Editing a minibinder against a bacterial methyltransferase type 11

Target, methyltransferase type 11: MDDMNKIYCETKRYYNKYSDYYDKERTRGYYEFINDLEIDIVNTYIKNDNKILEVGCGTGIILNRISRVVHSKNIIGIDLSEKMLYEAKKKNLNVIMCNANMLPFKNNSFDIVYSFKVIPHIPEIENVIRDIDRVTKKDGLMILEFYNPISFKFLANKISCFFEGWKVYCRYDSLHKIKSYLPNNTKIIHIRGIRIFTFISILAKIPIISHIFRFLEENFCDNLILRNFGGYFVVVIKKC

Starting binder: SKYKLEVGDVEKKDGFYTVEQIHQGQKNIVIFDTKKKAEKFKKDLEEHPEKYGENFLKMIEDALDDDD

In silico complex, binder last:
């Protein structure tokens, strides 16, 4: 098994092991608010009868929220972890286990393809973006999330990751580097910074501090300067 | 396509029904809530393997709509 296949197997095994706990952890408190910021940007661009794909849908937390505003037949999720997808299927979501490097869809199938918190865990990021572009329709949108290397969130994650036990592959790519991965004939039409102010997760669990951080994040996530310091970037890319 | 498509039997896993496909060395699994939907999808794919890729999404949609 080459190094890329080993990384994929380890990532799959990690998420299979924690699928039940993952759903509970990710639907509570500050993580629910972070999901709201991600979901909001997708909802901004949905039009009637859009065909929509989520790459890396996991247990379907975001997929389920988006599925409430579109016809259920028009949205599908993919993930590498069967165990997570069984949890998604319990939510009556349409899901496929597949590798994001080789999507089983024809060219120009979807009006919107989105992916949150997944692409930074894939070593072959250029191949994944290219295949997402392939399945996106002309004039369609790719709404993709990346981890920012110039944030305090990055430093905090490096300090804490050893204490969580398992290591999962994770890459950080600057906005400049992300632009270099984008296919020809694409255009960035929007950028959102997420977790600009909350780079240590334990502080976000304190109720008064959490309220202040939620207010700040909501008001500055699209600010032209401050979005560049978010722990995550969400980039809206139009296929021209 | 000249690429060989391998379609697995319907399997029951974790309370759901799965259909595995192997194409170009890549494994894909579609997950259904009923055996009827999974068997319909498997049959459609075996009868029309030349349409894999071109009609894959449509075949999934058709199987999902076949529960009423």
């Amino acid at each position: 098994m080459d190094d890329m296949n080993k990384i994929y197997c380890e990532t799959k095994r990690y998420y299979n092991k924690y699928s039940d706990y993952y759903d509970k952890e990710r639907t509570r408190g500050y993580y629910e608010f972070i999901n709201d910021l991600e979901i909001d940007i997708v909802n901004t661009y949905i039009k009637n009868d859009n065909k929509i794909l989520e790459v890396g849908c996991g247990t379907g937390i975001i997929l389920n929220r988006i599925s409430r505003v579109v016809h259920s037949k028009n949205i599908i999720g993919i993930d590498l972890s069967e165990k997570m997808l069984y949890e998604a299927k319990k939510k009556n979501l349409n899901v496929i286990m597949c590798n994001a490097n080789m999507l089983p869809f024809k060219n120009n199938s979807f009006d919107i393809v989105y992916s949150f918190k997944v692409i930074p865990h894939i070593p072959e990021i250029e191949n994944v973006i290219r295949d997402i572009d392939r399945v996106t329709k002309k004039d369609g949108l790719m709404i993709l999330e990346f981890y920012n290397p110039i944030s305090f969130k990055f430093l905090a994650n490096k300090i804490s990751c050893f204490f969580e036990g398992w290591k999962v592959y994770c890459r950080y790519d600057s906005l400049h580097k992300i632009k270099s991965y984008l296919p020809n004939n694409t255009k960035i039409i929007h950028i959102r910074g997420i977790r600009i102010f909350t780079f240590i997760s334990i502080l976000a669990k304190i109720p008064i501090i959490s309220h202040i951080f939620r207010f700040l994040e909501e008001n500055f996530c699209d600010n032209l300067i401050l979005r560049n310091f978010g722990g995550y970037f969400v980039v809206v890319i139009k296929k021209c | 396509s000249k690429y060989k498509l391998e379609v697995g039997d319907v399997e029951k896993k974790d309370g759901f029904y799965t259909v595995e496909q192997i194409h170009q060395g890549q494994k894909n699994i579609v997950i259904f809530d009923t055996k009827k939907k999974a068997e319909k999808f498997k049959k459609d794919l075996e009868e029309h393997p030349e349409k894999y890729g071109e009609n894959f999404l449509k075949m999934i949609e058709d199987a999902l709509d076949d529960d009423d």

Every structure and effect described here comes from computer modelling of the complex, and none has been measured.

1. Which way does predicted affinity move with K13L+E54W, taking the starting binder as the reference? Prediction: sharply downward. In the binder's first strand, K13 forms a salt bridge with target E82 and rests against target Y86. Leucine has no charge to offer and only grazes Y86. In the second helix, replacing E54 with tryptophan turns a faint contact with target K106 into a hydrogen bond involving backbone. The lost charge pair may contribute to the drop, but this mutant cannot separate the edits.

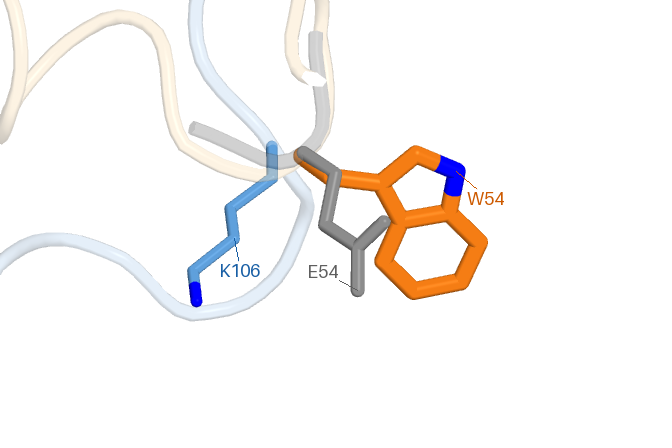
E54W beside target K106, with the old side chain in gray, the new one in orange and target residues in blue. These views use one predicted model apiece and draw its polar contacts as dashes; the text counts only contacts that most of the models share.

2. Can I order I29A+F56Y without worrying about a predicted loss of binding? Prediction: yes, binding should hold steady. In the binder's third strand, alanine at 29 gives up isoleucine's contact with target E82 but still touches target M97 and keeps the backbone hydrogen bond to it. In the second helix, tyrosine at 56 lies against target P104 and F105, as phenylalanine does. Binder Q24 loses contact with target M102. The preserved backbone pairing and aromatic ring probably account for the tolerance.

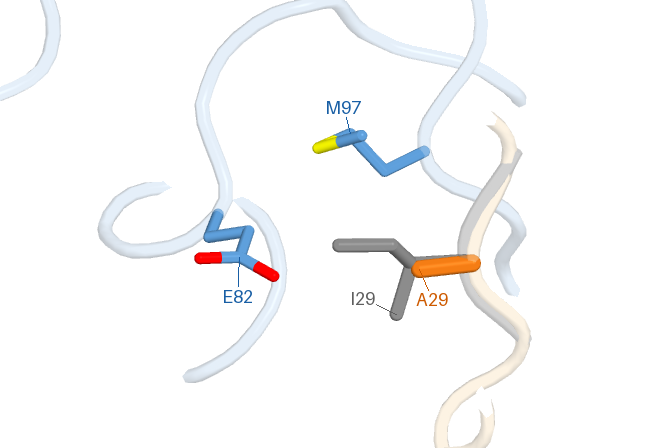
I29A with target E82 and M97.

3. Is E54G predicted to bind better than, worse than or the same as the reference? Prediction: worse. Glutamate and glycine both merely brush target K106, so the larger changes lie elsewhere along the helix. Binder L57, E61 and L64 lose their respective contacts with target F105, K51 and N94, although binder F56 gains one with target I96. Glycine is a poor helix former, and it may unsettle this segment.

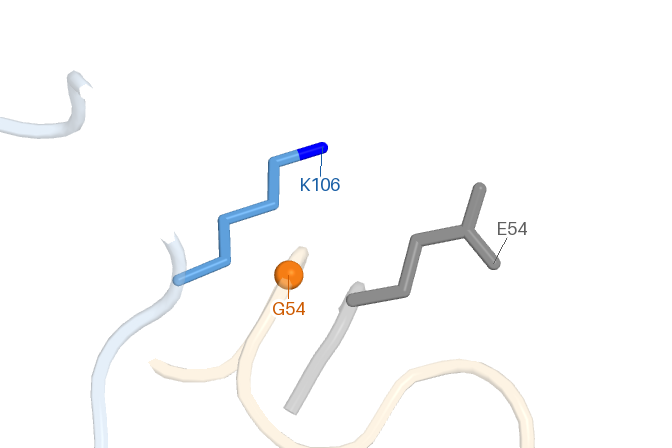
E54G beside target K106.

4. In which direction does K13L alone take the modelled affinity? Prediction: downward. Leucine lies against target Y86 but cannot replace the salt bridge to target E82, and binder I29 also loses touch with E82. In this reference, the positive charge appears useful. The drop is smaller than in mutant 1, which suggests that E54W adds a cost of its own there.

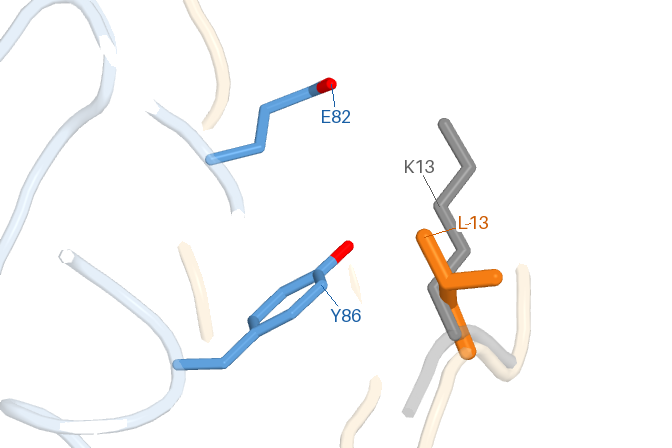
K13L with target E82 and Y86.

5. Can I order I29L and expect to keep binding? Prediction: yes, it should stay about level. Leucine reproduces isoleucine's contacts with target E82 and M97, including the backbone hydrogen bond to M97, while binder F56 slips away from target F105. Together with the alanine in mutant 2, this suggests that the main chain matters more than side-chain shape at position 29.

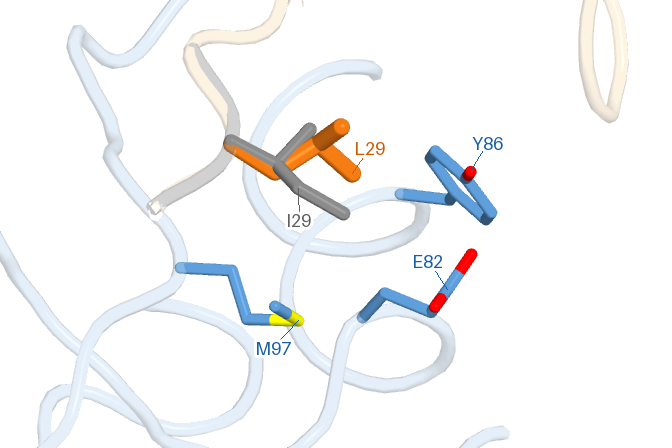
I29L with target E82, Y86 and M97.

6. Does the model rate E54Q+I60D better than, worse than or equal to the reference? Prediction: far worse. Glutamine at 54 makes fuller contact with target K106, and binder Y52 gains contact with target P104. Further along the second helix, however, aspartate at 60 abandons isoleucine's packing against target I96 and only skims target K73. Binder L57, E61 and L64 lose the same contacts as in mutant 3. A charge facing a hydrophobic patch is a plausible cause, though neither edit is tested alone.

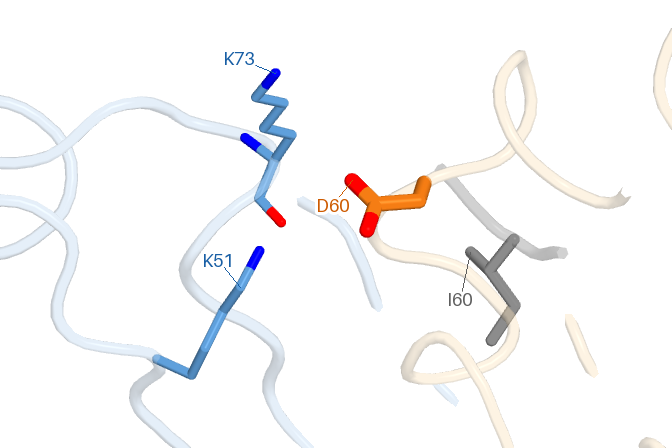
I60D with target K51 and K73, the old binder being superimposed on the new pose.

7. Where does predicted affinity go with I60T? Prediction: nowhere; it stays about the same. Isoleucine's packing against target I96 gives way to light contacts with target I76 and I96. Threonine is smaller and more polar, but it is uncharged and branched like isoleucine, which may be enough. Close packing at position 60 does not seem essential.

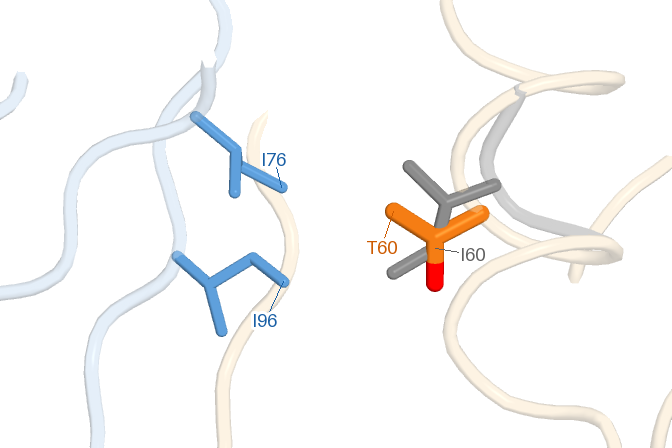
I60T with target I76 and I96.

8. Is F16I safe to order, as far as predicted binding goes? Prediction: no, binding likely drops. From the binder's second strand, F16 lies against Y86, K89 and K90 on a target helix. Isoleucine keeps the first two contacts but misses K90. The salt bridge from binder K13 to target E82 also disappears, as does the contact of binder Q24 with target M102. A broad, flat ring probably fits this helix surface better than a branched side chain.

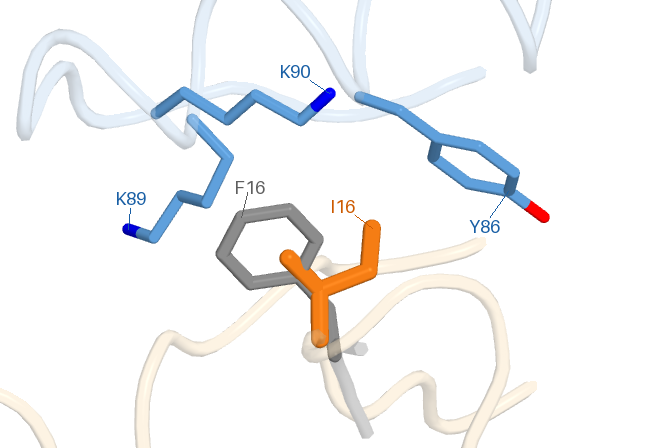
F16I with target Y86, K89 and K90.

9. Is the E61N mutant better, worse or the same in modelled binding? Prediction: about the same. E61, in the binder's second helix, forms a salt bridge with target K51. Asparagine instead rests against target K73 and hydrogen bonds to its backbone. Either the new polar contact compensates, or the original salt bridge contributes little.

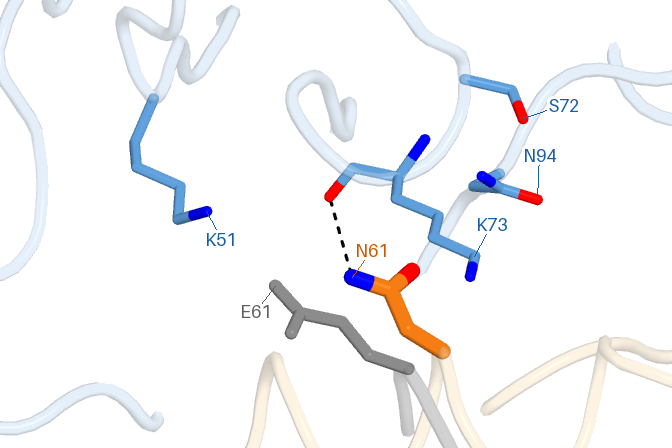
E61N with target K51, S72, K73 and N94.

10. Which direction does the computed affinity take with K13R? Prediction: neither; it stays put. Arginine keeps both the salt bridge to target E82 and the packing against target Y86. Compared with leucine in mutant 4, this supports the idea that a long, positively charged side chain suits position 13 in this reference.

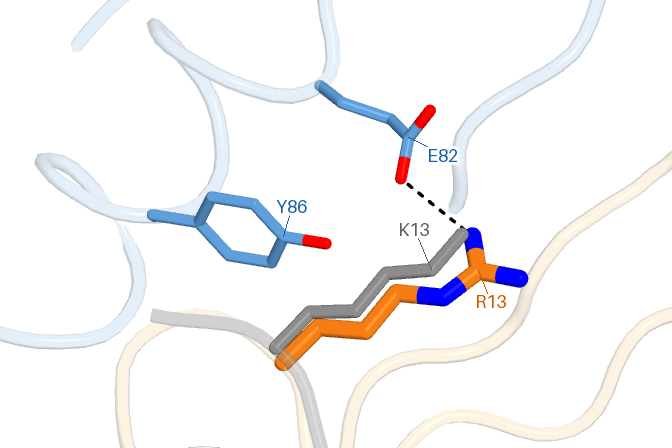
K13R with target E82 and Y86.

11. Can I order E54D without expecting weaker binding? Prediction: yes, binding should be much the same. Aspartate, like glutamate, has only a glancing contact with target K106, and the rest of the interface is unchanged. The negative charge is retained, and shortening a side chain that does so little at the interface seems to cost nothing.

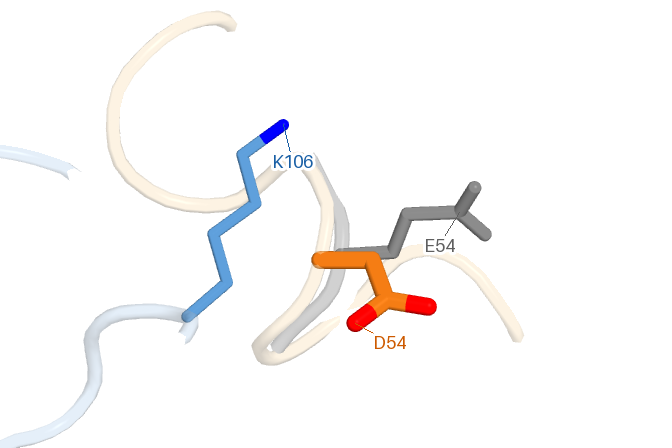
E54D beside target K106.

12. How does I31L+L64M compare with the reference in predicted binding: better, worse or the same? Prediction: worse. In the binder's third strand, leucine at 31 keeps isoleucine's contacts with target L85, Y86, K89 and V95 and its hydrogen bond to K89, and adds a backbone hydrogen bond with V95. Late in the second helix, methionine at 64 touches target N94 just as leucine does. Binder F16 loses contact with target Y86, but the contacts offer no clear explanation, and either edit could be responsible.

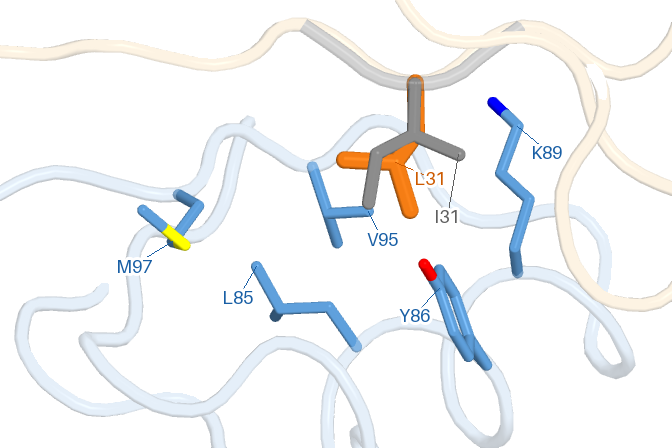
I31L with target L85, Y86, K89, V95 and M97.

13. Which way does I31F shift the predicted affinity? Prediction: upward. Phenylalanine sits among the same target residues, L85, Y86, K89 and V95, and trades the hydrogen bond to K89 for a backbone one with V95. The gain comes even though binder K13 loses its salt bridge to target E82, and binder D14 and Q24 lose contact with target Y86 and M102, respectively. Since mutant 12 also has the V95 bond, the likelier explanation is that the larger ring fills this mostly hydrophobic site better. I31F is carried forward as the new reference.

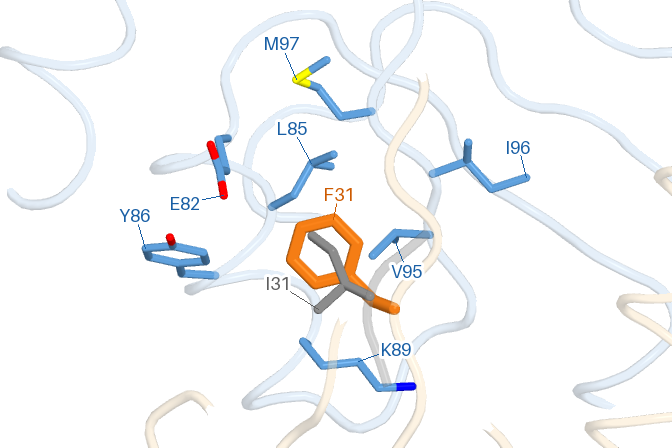
I31F with target E82, L85, Y86, K89, V95, I96 and M97.

14. Can I order E61Y with no fear of a predicted drop in binding? Prediction: no, binding likely weakens. Tyrosine gives up the salt bridge to target K51, lies against target K73 and hydrogen bonds to its backbone. Asparagine makes the same exchange without penalty in the earlier reference, so these contacts do not explain the loss. The bulky ring may be harder to accommodate in these polar surroundings.

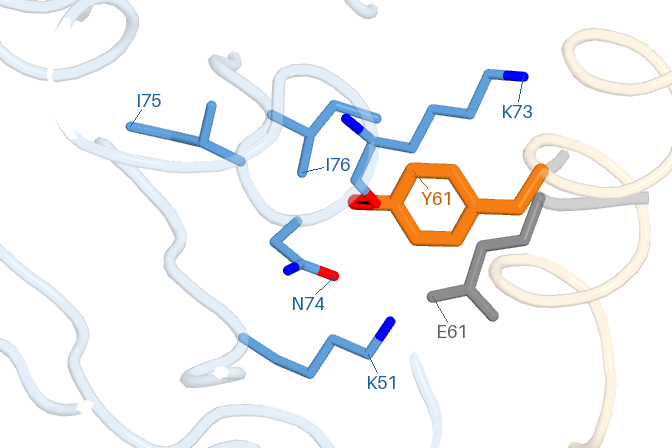
E61Y with target K51, K73, N74, I75 and I76.

15. Is K13V+G53N expected to bind better than, worse than or the same as the reference? Prediction: better. With F31 in place, K13 only brushes target E82 and Y86, so valine has no salt bridge to forfeit, and it settles against Y86. In the second helix, asparagine at 53 keeps glycine's backbone hydrogen bond with target K106. It also contacts target P104 and hydrogen bonds to its backbone, plausibly anchoring the helix to that loop. The credit cannot be divided between the edits, and both join I31F in the reference.

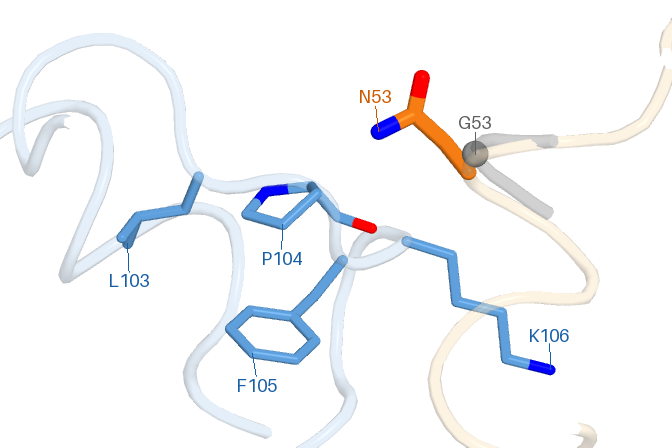
G53N with target L103, P104, F105 and K106.

16. In which direction does modelled affinity move with F31A+I60V? Prediction: steeply downward. Alanine at 31 retains contact with target K89 and regains a hydrogen bond to it, but loses target L85, Y86 and V95, including the V95 backbone bond. Valine at 60 leaves target I96 and just reaches target I76. Binder N53 also loses its hydrogen bond to target P104. Because the similarly sized threonine is tolerated at 60 in mutant 7, the emptied site at 31 is the stronger suspect, though this remains an inference.

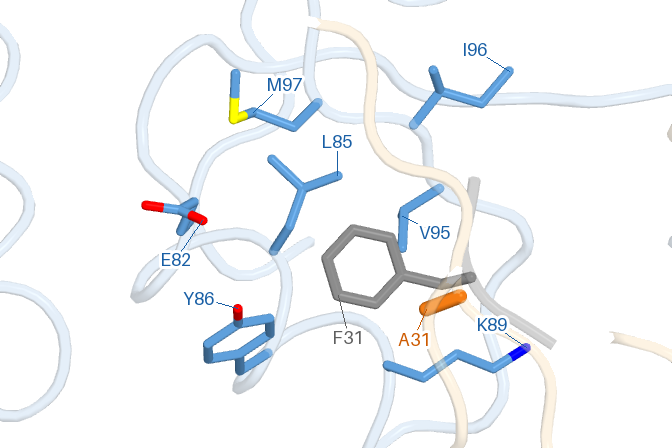
F31A with target E82, L85, Y86, K89, V95, I96 and M97.

17. Can I order F16L+Y52W and expect binding to hold? Prediction: no, it likely falls. Leucine at 16 keeps the contacts with target Y86 and K89, and tryptophan at 52, in the second helix, rests on target P104 as tyrosine does. Binder F31 gains a hydrogen bond to K89, but binder N53 loses its bond to P104 and binder F56 leaves target I96. The result echoes the cost of removing the ring in mutant 8, although the bulkier tryptophan could equally be disturbing its neighbours.

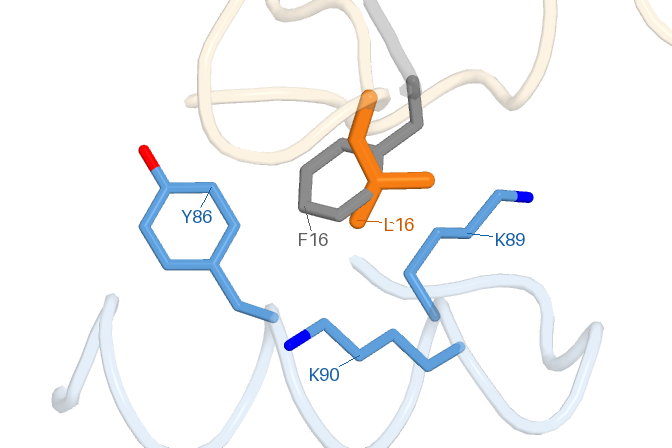
F16L with target Y86, K89 and K90.

18. Does E54F+L57Y come out better than, worse than or level with the reference in predicted binding? Prediction: much worse. Phenylalanine at 54 barely reaches target K106. One helical turn away, tyrosine at 57 keeps leucine's contacts with target F105 and F110, adds target K51 and I76, and hydrogen bonds to the backbone of target K73. Despite these additions, binder N53 loses its hydrogen bond to target P104. The two large rings may shift the helix out of its preferred position, but their separate effects are unknown.

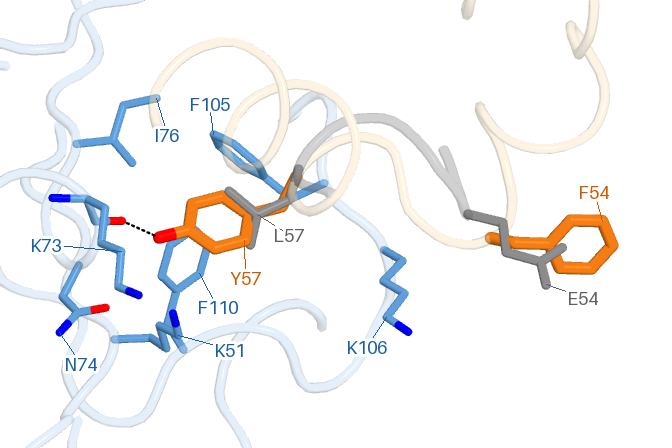
L57Y and E54F with target K51, K73, N74, I76, F105, K106 and F110.

The best design overall is K13V+I31F+G53N, with a confidently modelled interface and far better predicted binding than the starting binder.

Final binder: SKYKLEVGDVEKVDGFYTVEQIHQGQKNIVFFDTKKKAEKFKKDLEEHPEKYNENFLKMIEDALDDDD

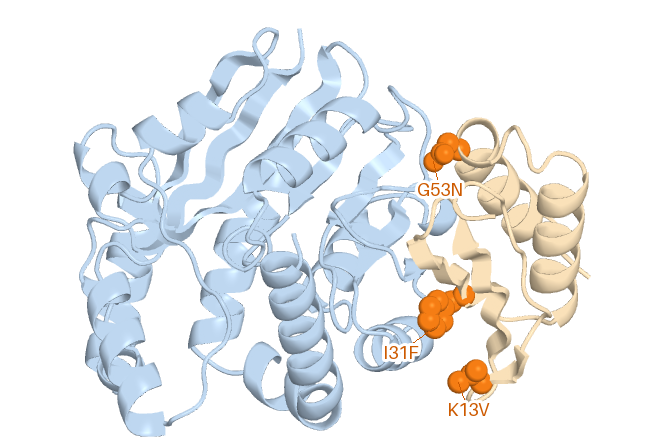
The final complex, with the target in pale blue, the binder in pale orange and the side chains that differ from the start as orange spheres.

On the binder's strands, the predictions favor backbone pairing from positions 29 and 31 to target M97 and V95. The side chain at 29 can vary, but 31 does best with phenylalanine among target L85, Y86, K89 and V95, the only gain traced to a single edit. They also favor phenylalanine at 16, against target Y86 and K89. Position 13 prefers a positive charge while it can pair with target E82, and accepts valine in the design where that pairing has gone.

On the binder's second helix, the predictions favor asparagine at 53, seen only together with V13, for hydrogen bonding to the target loop at P104 and K106. The best design keeps an aromatic ring at 56 against target P104 and F105, leucine at 57 against target F105 and F110, and an uncharged residue at 60 near target I96. Glutamate or aspartate suits 54, and glutamate or asparagine suits 61.

The predictions argue against isoleucine at 16, glycine at 54 and tyrosine at 61. On the less certain evidence of paired edits, they also discourage alanine at 31, aspartate at 60 and large rings at 54 or 57, even where these add contacts.